The target is an HPt domain-containing protein from Alphaproteobacteria.

Target sequence: MTDILPALRARFLERCAGDVVRLEDLLARDDLGAEALSSLVHSLSGAAGTFGFPEISLAAGAADDAFAAGGTPSPDEIHHLIRTLEAALVTPEG

Starting nanobody, numbered sequentially along the chain: QVQLVESGGGLVQAGDSLRLACAASGITESIYSMGWFRQAPGKEREYIARIYLGLGITYYADSVKGRYTISRDNAKNTAYLQMNSLKPEDTANYYCAAWELSKDPSVKRPKLYWGQGTQVTVSS

The predicted pose of the binder on its target:
């Protein structure tokens, strides 16, 4: 059980690095209504909570809520999500 | 101020390898990530690879995954891009990028630095 958690967490962090790139691309294209973004934030909100990254989960959840309300997340919400992802990527594990 | 200096570009034949290097100099203590982009003639700039300098977590675009490897020298703010099994479609100007966090807590977005680029040409 405990041996598999570091490997799963490492794979989650690799996903986070990829998600940063995808989010930056969507911002650069001004395409925050994209279905790919809706899928990304929905999935990320759940996974981040599971792996103990509540700030990522909350930021992704806020973007997901915007889609559920029939809108799109704001650029500021996506920039905030990117900051939470990168905080997880730059912090050494204790 | 951060300056990025790329090296290692050149003319090679399909199937060859090249190794690009990008050295960051200046006030570099807040650089947390480095990466590579490329731009072929008549095409938009393409994100290729990125590495987070602390944990070594990497990203690769699908077009280069399995053929390119990004790495870093933790003693210096230098990133390397090993490019194997090169194809003519890899021909492009390759740009190094570096991401810097501000120490000013009111500045929440990273500053992005660019190199001037190094040309890679892969002949068939």
């Amino acid at each position: 059980m405990t041996d598999i958690l570091p490997a799963l967490r490492a794979r989650f962090l690799e996903r986070c690095a990829g998600d940063v790139v995808r989010l930056e691309d969507l911002l650069a294209r001004d395409d925050l209504g994209a279905e790919a973004l809706s899928s990304l934030v929905h999935s990320l909100s759940g996974a981040a909570g599971t792996f103990g990254f509540p700030e990522i989960s909350l930021a992704a959840g806020a973007a997901d809520d915007a889609f559920a309300a029939g809108g799109t997340p704001s650029p500021d919400e996506i920039h905030h999500l990117i900051r939470t992802l990168e905080a997880a990527l730059v912090t050494p594990e204790g | 101020q951060v300056q990025l200096v790329e090296s290692g570009g050149g003319l090679v034949q399909a199937g060859d390898s090249l190794r690009l290097a990008c050295a960051a100099s200046g006030i570099t203590e807040s650089i947390y990530s480095m990466g590579w982009f490329r731009q072929a003639p008549g095409k938009e700039r393409e994100y290729i690879a990125r590495i987070y300098l602390g944990l070594g977590i990497t990203y690769y675009a699908d077009s280069v995954k399995g053929r390119y490897t990004i790495s870093r020298d933790n003693a210096k703010n230098t990133a390397y891009l090993q490019m194997n099994s090169l194809k003519p479609e890899d021909t492009a100007n390759y740009y190094c990028a570096a991401w810097e966090l501000s120490k000013d807590p009111s500045v929440k977005r990273p500053k992005l630095y660019w190199g001037q680029g190094t040309q890679v040409t892969v002949s068939s």

All structures and outcomes here come from computational prediction, not from experiment.

## Candidate 1

In the starting nanobody, the incumbent until something beats it, Ile57 of CDR2 rests on target Leu13, Glu14 and Leu89, and Thr58 grazes target Ala17. Would Ile57Asp with Thr58Asp disrupt binding?

Prediction: Yes, severely, and no reliable pose emerges. Adjacent negative charges probably suit neither the target's leucines nor its Glu14.

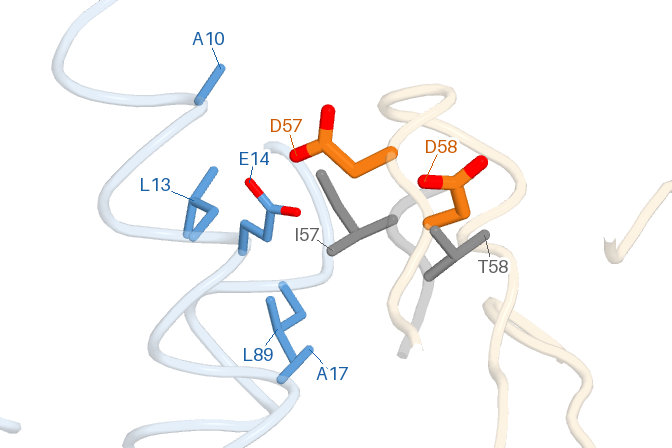
Ile57Asp and Thr58Asp near target Leu13, Glu14 and Leu89, with old side chains gray, new ones orange and target residues blue. Each close-up shows one of several predicted models, with close polar atoms joined by dashes; the text follows the consensus of the predictions, so the two can differ.

## Candidate 2

Binder Tyr52 touches target Ala17 and Leu89 and hydrogen-bonds to Glu86, while Arg109 in CDR3 meets target His79. How would you describe the impact of Tyr52Trp with Arg109Gly?

Prediction: Negligible, most likely, so neither is kept. Trp52 loses the hydrogen bond but covers target Ala17, Val20, Leu89 and Val90, while Gly109 makes no lasting contact. Binder Glu44 and Lys108 gain salt bridges to target Arg29 and Asp76, respectively. Gains and losses may cancel.

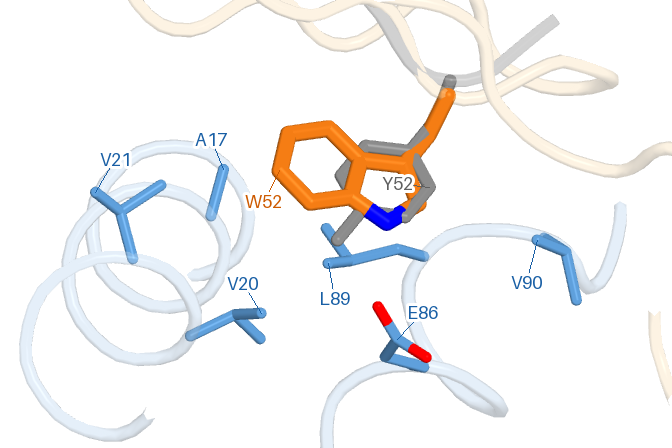
Tyr52Trp among target Ala17, Val20, Glu86, Leu89 and Val90.

## Candidate 3

Tyr32 in CDR1 hydrogen-bonds to target Glu86 and touches Val90, while Pro110 in CDR3 only brushes Glu86. Does Tyr32Phe with Pro110Arg weaken or strengthen the association?

Prediction: It weakens it. Arg110 forms salt bridges with target Glu24 and Glu86, but Phe32 lacks the bonding hydroxyl, and binder Tyr52 also lets go of Glu86. The new charge pairs apparently cannot replace those hydrogen bonds.

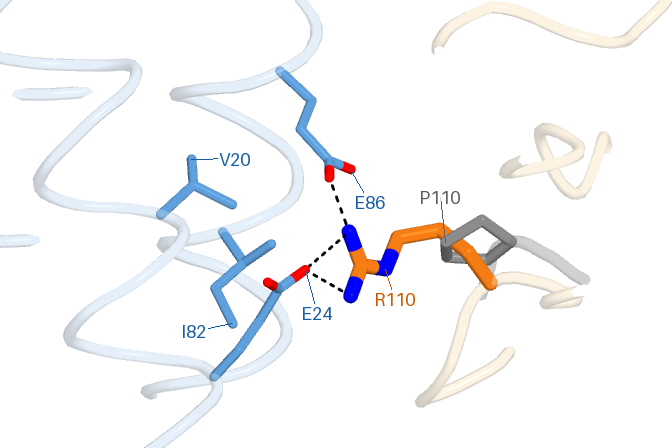
Pro110Arg near target Glu24 and Glu86.

## Candidate 4

Binder Tyr52 contacts target Ala17, Glu86 and Leu89, and binder Thr58 skims Ala17. Would Tyr52Arg with Thr58Gln bind more weakly than the incumbent, or more strongly?

Prediction: Far more weakly, with no dependable pose. Arginine could pair with Glu86, but is probably a poor substitute for a ring on this largely nonpolar patch.

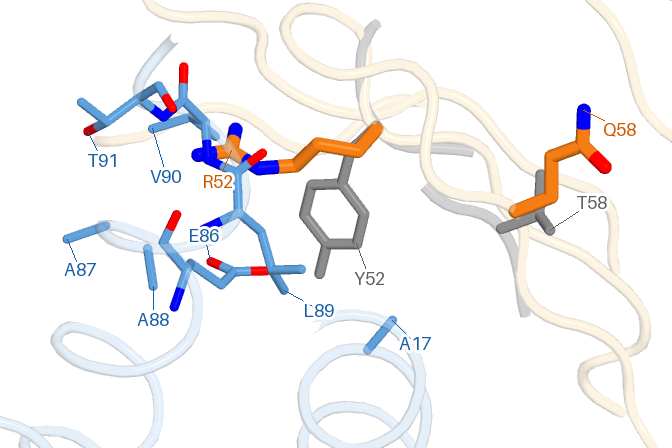
Tyr52Arg and Thr58Gln overlaid on the incumbent's pose, near target Ala17, Glu86 and Leu89.

## Candidate 5

Arg50 in CDR2 forms salt bridges with target Glu24 and Glu86, and binder Ile57 lies against target Leu13, Glu14 and Leu89. Is binding preserved with Arg50Lys and Ile57Leu?

Prediction: No, it is greatly reduced, and the nanobody's placement becomes uncertain. Charge and hydrophobicity are conserved, so shape seems to matter: lysine may not span both glutamates, or leucine may fit badly.

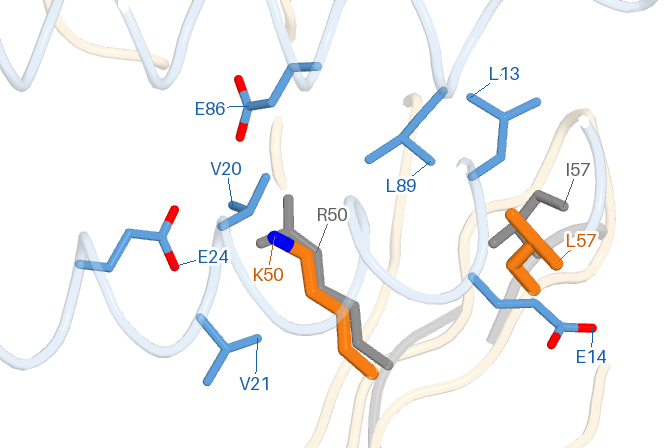
Arg50Lys and Ile57Leu near target Leu13, Glu24, Glu86 and Leu89.

## Candidate 6

Binder Arg50 and Tyr52 both hold target Glu86, and reach Glu24 and Leu89, respectively. Would Arg50Tyr with Tyr52Leu disrupt binding?

Prediction: Yes, badly, leaving no credible pose. Removing both a positive charge and a hydrogen-bonding ring plausibly leaves the target's glutamates short of partners.

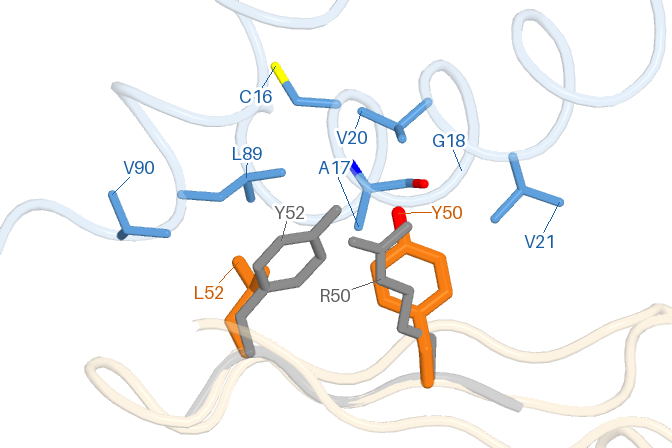
Arg50Tyr and Tyr52Leu overlaid on the incumbent's pose, near target Ala17, Val21 and Leu89.

## Candidate 7

Leu55 in CDR2 leans on target Thr91 and Pro92, while Pro105 in CDR3 has no consistent contact. What impact would Leu55Gly with Pro105Leu have?

Prediction: Probably a negligible one, and the incumbent stays. Gly55 just grazes target Leu89, and Leu105 finds no partner. Binder Tyr52 leaves target Ala17, while binder Glu44 pairs with target Arg29. Leu55's contact with the target loop therefore looks dispensable.

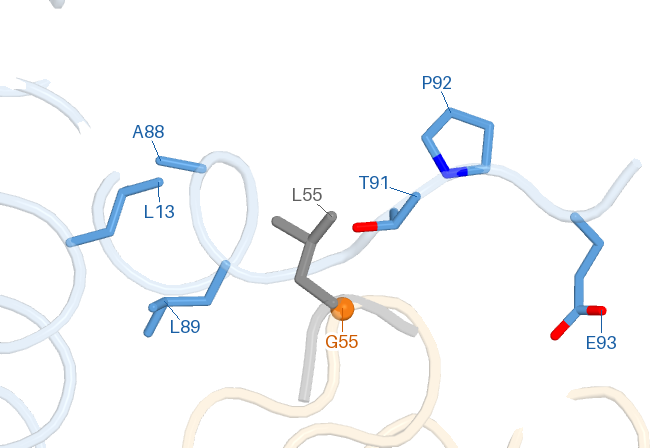
Leu55Gly near target Leu89, Thr91 and Pro92.

## Candidate 8

Binder Tyr52 sits on target Ala17, Glu86 and Leu89, and binder Arg109 on target His79. Does Tyr52Leu with Arg109Gln weaken or strengthen the association?

Prediction: It weakens it sharply, and no trustworthy pose remains. Since Candidate 2 tolerates losing Arg109, suspicion falls on leucine, which lacks tyrosine's reach and hydroxyl.

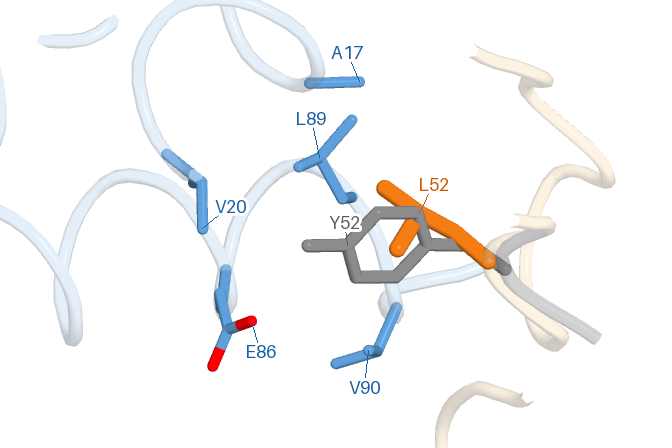
Tyr52Leu overlaid on the incumbent's pose, near target Ala17, Glu86 and Leu89.

## Candidate 9

Tyr59 in CDR2 covers target Gly18 and Val21, and Lys108 in CDR3 touches target Arg83. Would Tyr59Arg with Lys108Ser make binding weaker or stronger?

Prediction: Much weaker, most likely, with no settled pose. Glycine leaves a flat spot on the target helix that may suit a ring better than a charge, though losing Lys108 could also matter.

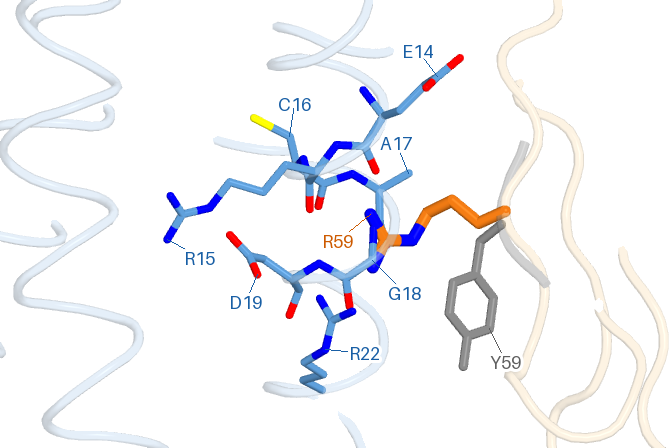
Tyr59Arg overlaid on the incumbent's pose, near target Gly18 and Arg22.

## Candidate 10

Binder Ile57 contacts target Leu13, Glu14 and Leu89, and binder Arg109 meets target His79. Is binding preserved with Ile57His and Arg109Thr?

Prediction: No, it falls steeply. His57 keeps both leucines but loses Glu14, Thr109 still touches His79, and binder Tyr52 loses its hydrogen bond to target Glu86. Polar histidine may sit poorly on the leucines, but these modest changes hardly explain so large a drop.

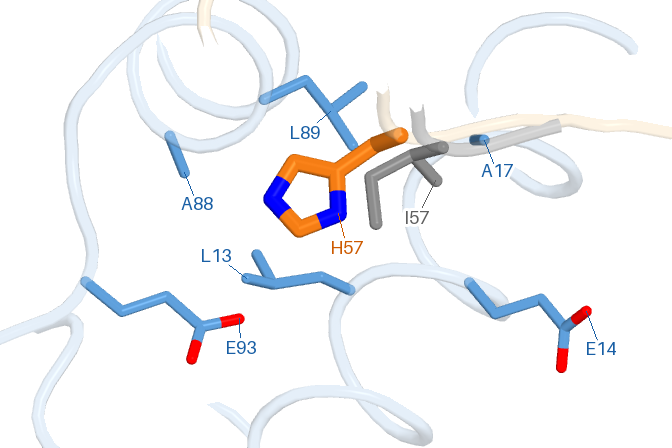
Ile57His near target Leu13, Glu14 and Leu89.

## Candidate 11

Binder Tyr52 engages target Ala17, Glu86 and Leu89, and binder Leu55 adjoins target Thr91 and Pro92. Would Tyr52Thr with Leu55Phe disrupt binding?

Prediction: Yes, drastically, and the complex cannot be modelled reliably. Threonine is probably too short to replace tyrosine, and phenylalanine's bulk may add to the problem.

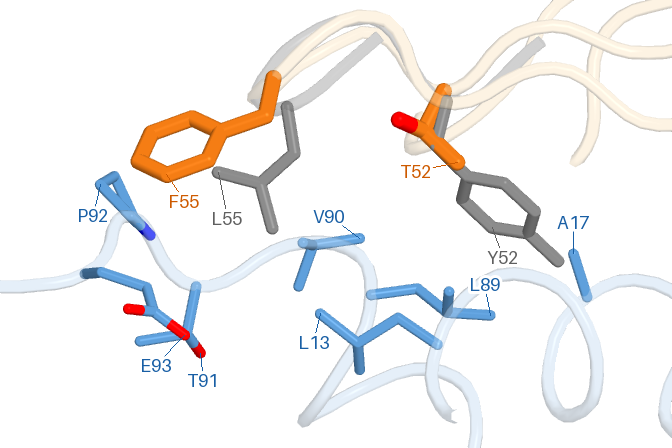
Tyr52Thr and Leu55Phe overlaid on the incumbent's pose, near target Ala17, Leu89 and Pro92.

## Candidate 12

Binder Leu55 touches target Thr91 and Pro92, and binder Lys108 lies against target Arg83. How would you describe the impact of Leu55Ile with Lys108Phe?

Prediction: Negative, most likely. Ile55 contacts target Leu89 and Pro92, and Phe108 spreads over target His79, His80 and Arg83. These contacts do not explain the decline, though a nonpolar ring may be unwelcome on that polar surface.

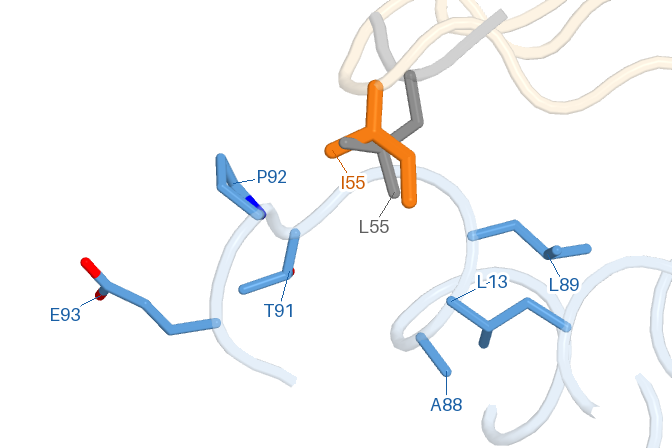
Leu55Ile near target Leu89, Thr91 and Pro92.

## Candidate 13

Binder Tyr52 hydrogen-bonds to target Glu86, which binder Pro110 scarcely reaches. Does Tyr52Leu with Pro110Arg weaken or strengthen the association?

Prediction: It weakens it greatly, with no convincing pose. Tyr52Leu fares just as badly with other partners, which points to the missing ring without isolating it.

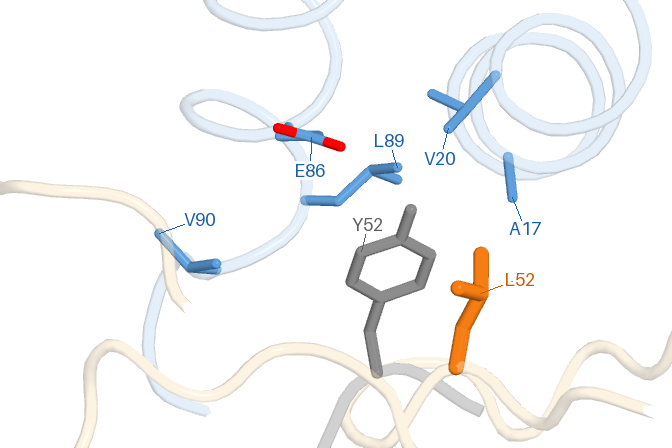
Tyr52Leu near target Ala17, Glu86 and Leu89.

## Candidate 14

Binder Tyr52 and Ile57 share target Leu89, and also touch Glu86 and Leu13, respectively. Would Tyr52Lys with Ile57Met bind more weakly than the incumbent, or more strongly?

Prediction: Far more weakly, and the pose is unresolved. Two flexible chains, one charged, probably cover this hydrophobic patch less well than a ring and a branched side chain.

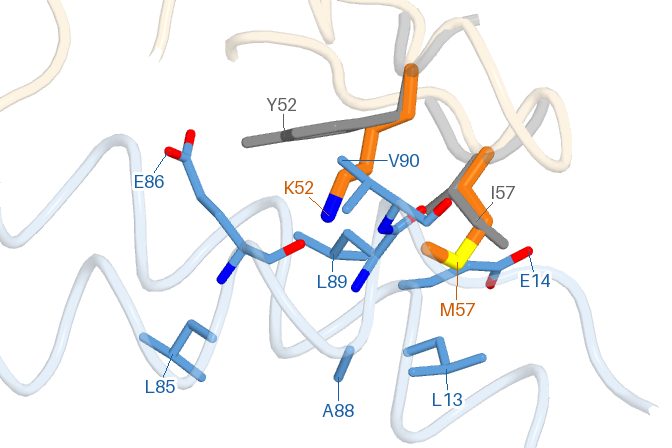
Tyr52Lys and Ile57Met overlaid on the incumbent's pose, near target Leu13, Glu86 and Leu89.

## Candidate 15

Leu53 and Gly54 in CDR2 make no lasting contact with the target. Is binding preserved with Leu53Phe and Gly54Pro?

Prediction: Preserved and improved, so both substitutions enter the new incumbent. Pro54 settles against target Val90, and Phe53 brushes target Leu89 and Val90. Added nonpolar contact may help, as may proline's stiffening of the loop, but neither substitution can be credited alone.

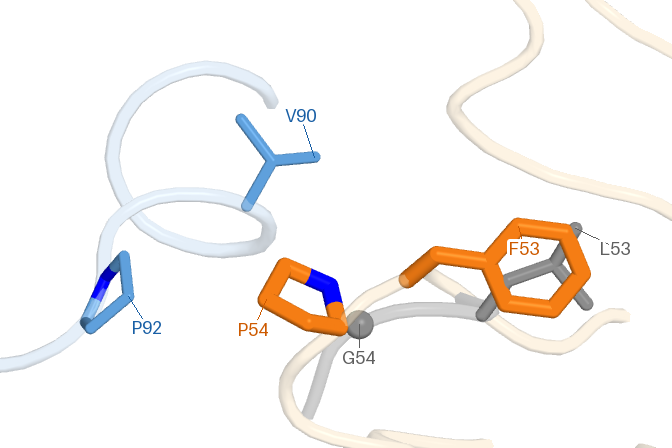
Leu53Phe and Gly54Pro near target Val90 and Pro92.

## Candidate 16

In this incumbent, Tyr52 hydrogen-bonds to target Glu86 and touches Leu89, while Gly56 in CDR2 has no regular partner. Would Tyr52Trp with Gly56Asp disrupt binding?

Prediction: No, it enhances binding, and both are kept. Trp52 covers target Ala17, Val20, Leu89 and Val90 and, unlike in Candidate 2, also hydrogen-bonds to Glu86. Broader packing with that bond intact is a plausible cause, although Asp56, which makes no stable contact, could act indirectly.

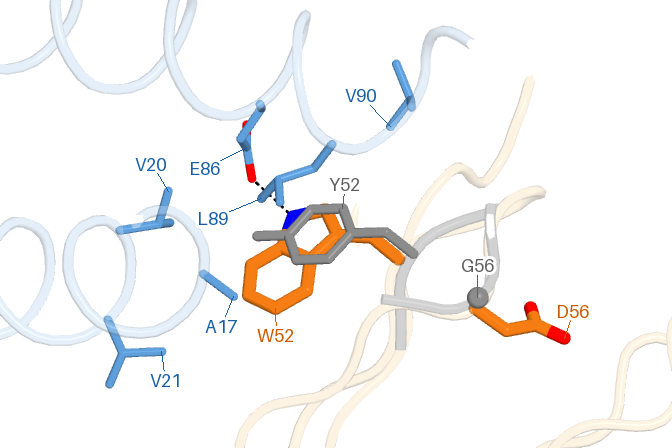
Tyr52Trp and Gly56Asp, with target Ala17, Val20, Glu86, Leu89 and Val90.

## What the predictions favor

The best design carries Tyr52Trp, Leu53Phe, Gly54Pro and Gly56Asp. It has a confidently modelled interface and is predicted to bind far better than the start.

Its sequence: QVQLVESGGGLVQAGDSLRLACAASGITESIYSMGWFRQAPGKEREYIARIWFPLDITYYADSVKGRYTISRDNAKNTAYLQMNSLKPEDTANYYCAAWELSKDPSVKRPKLYWGQGTQVTVSS

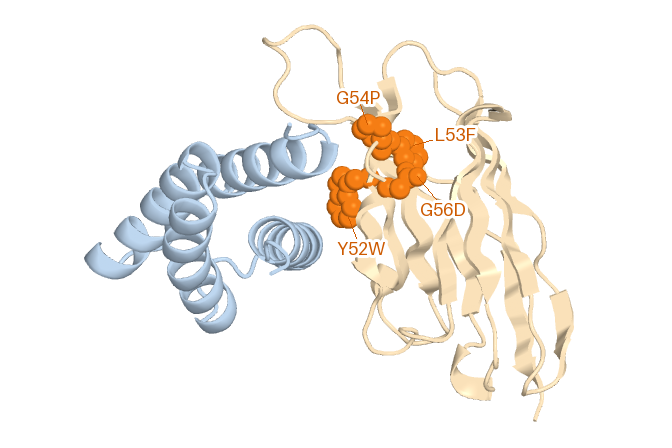
The final complex, with the target pale blue, the binder pale orange and the substituted side chains as orange spheres.

The predictions favor a binder that covers the target's nonpolar helical surface while satisfying its Glu24 and Glu86. Binder position 52 calls for an aromatic hydrogen-bond donor, with tryptophan doing best alongside Phe53, Pro54 and Asp56. Binder Arg50 pairs with both glutamates, supported by hydrogen bonds from Tyr32 and framework Tyr47. Binder Ile57 suits target Leu13 and Leu89, and binder Tyr59 suits target Gly18 and Val21. In CDR3, Lys108 makes a backbone hydrogen bond with target Arg83, and Arg109 pairs with target Asp76.

Binder positions 55 and 109 look more forgiving, since each tolerates glycine in one pairing. Although every substitution comes paired with another, the predictions argue against nonaromatic residues at 52, polar or reshaped side chains at 57, and giving up Arg50, Tyr59, Lys108 or the hydroxyl of Tyr32.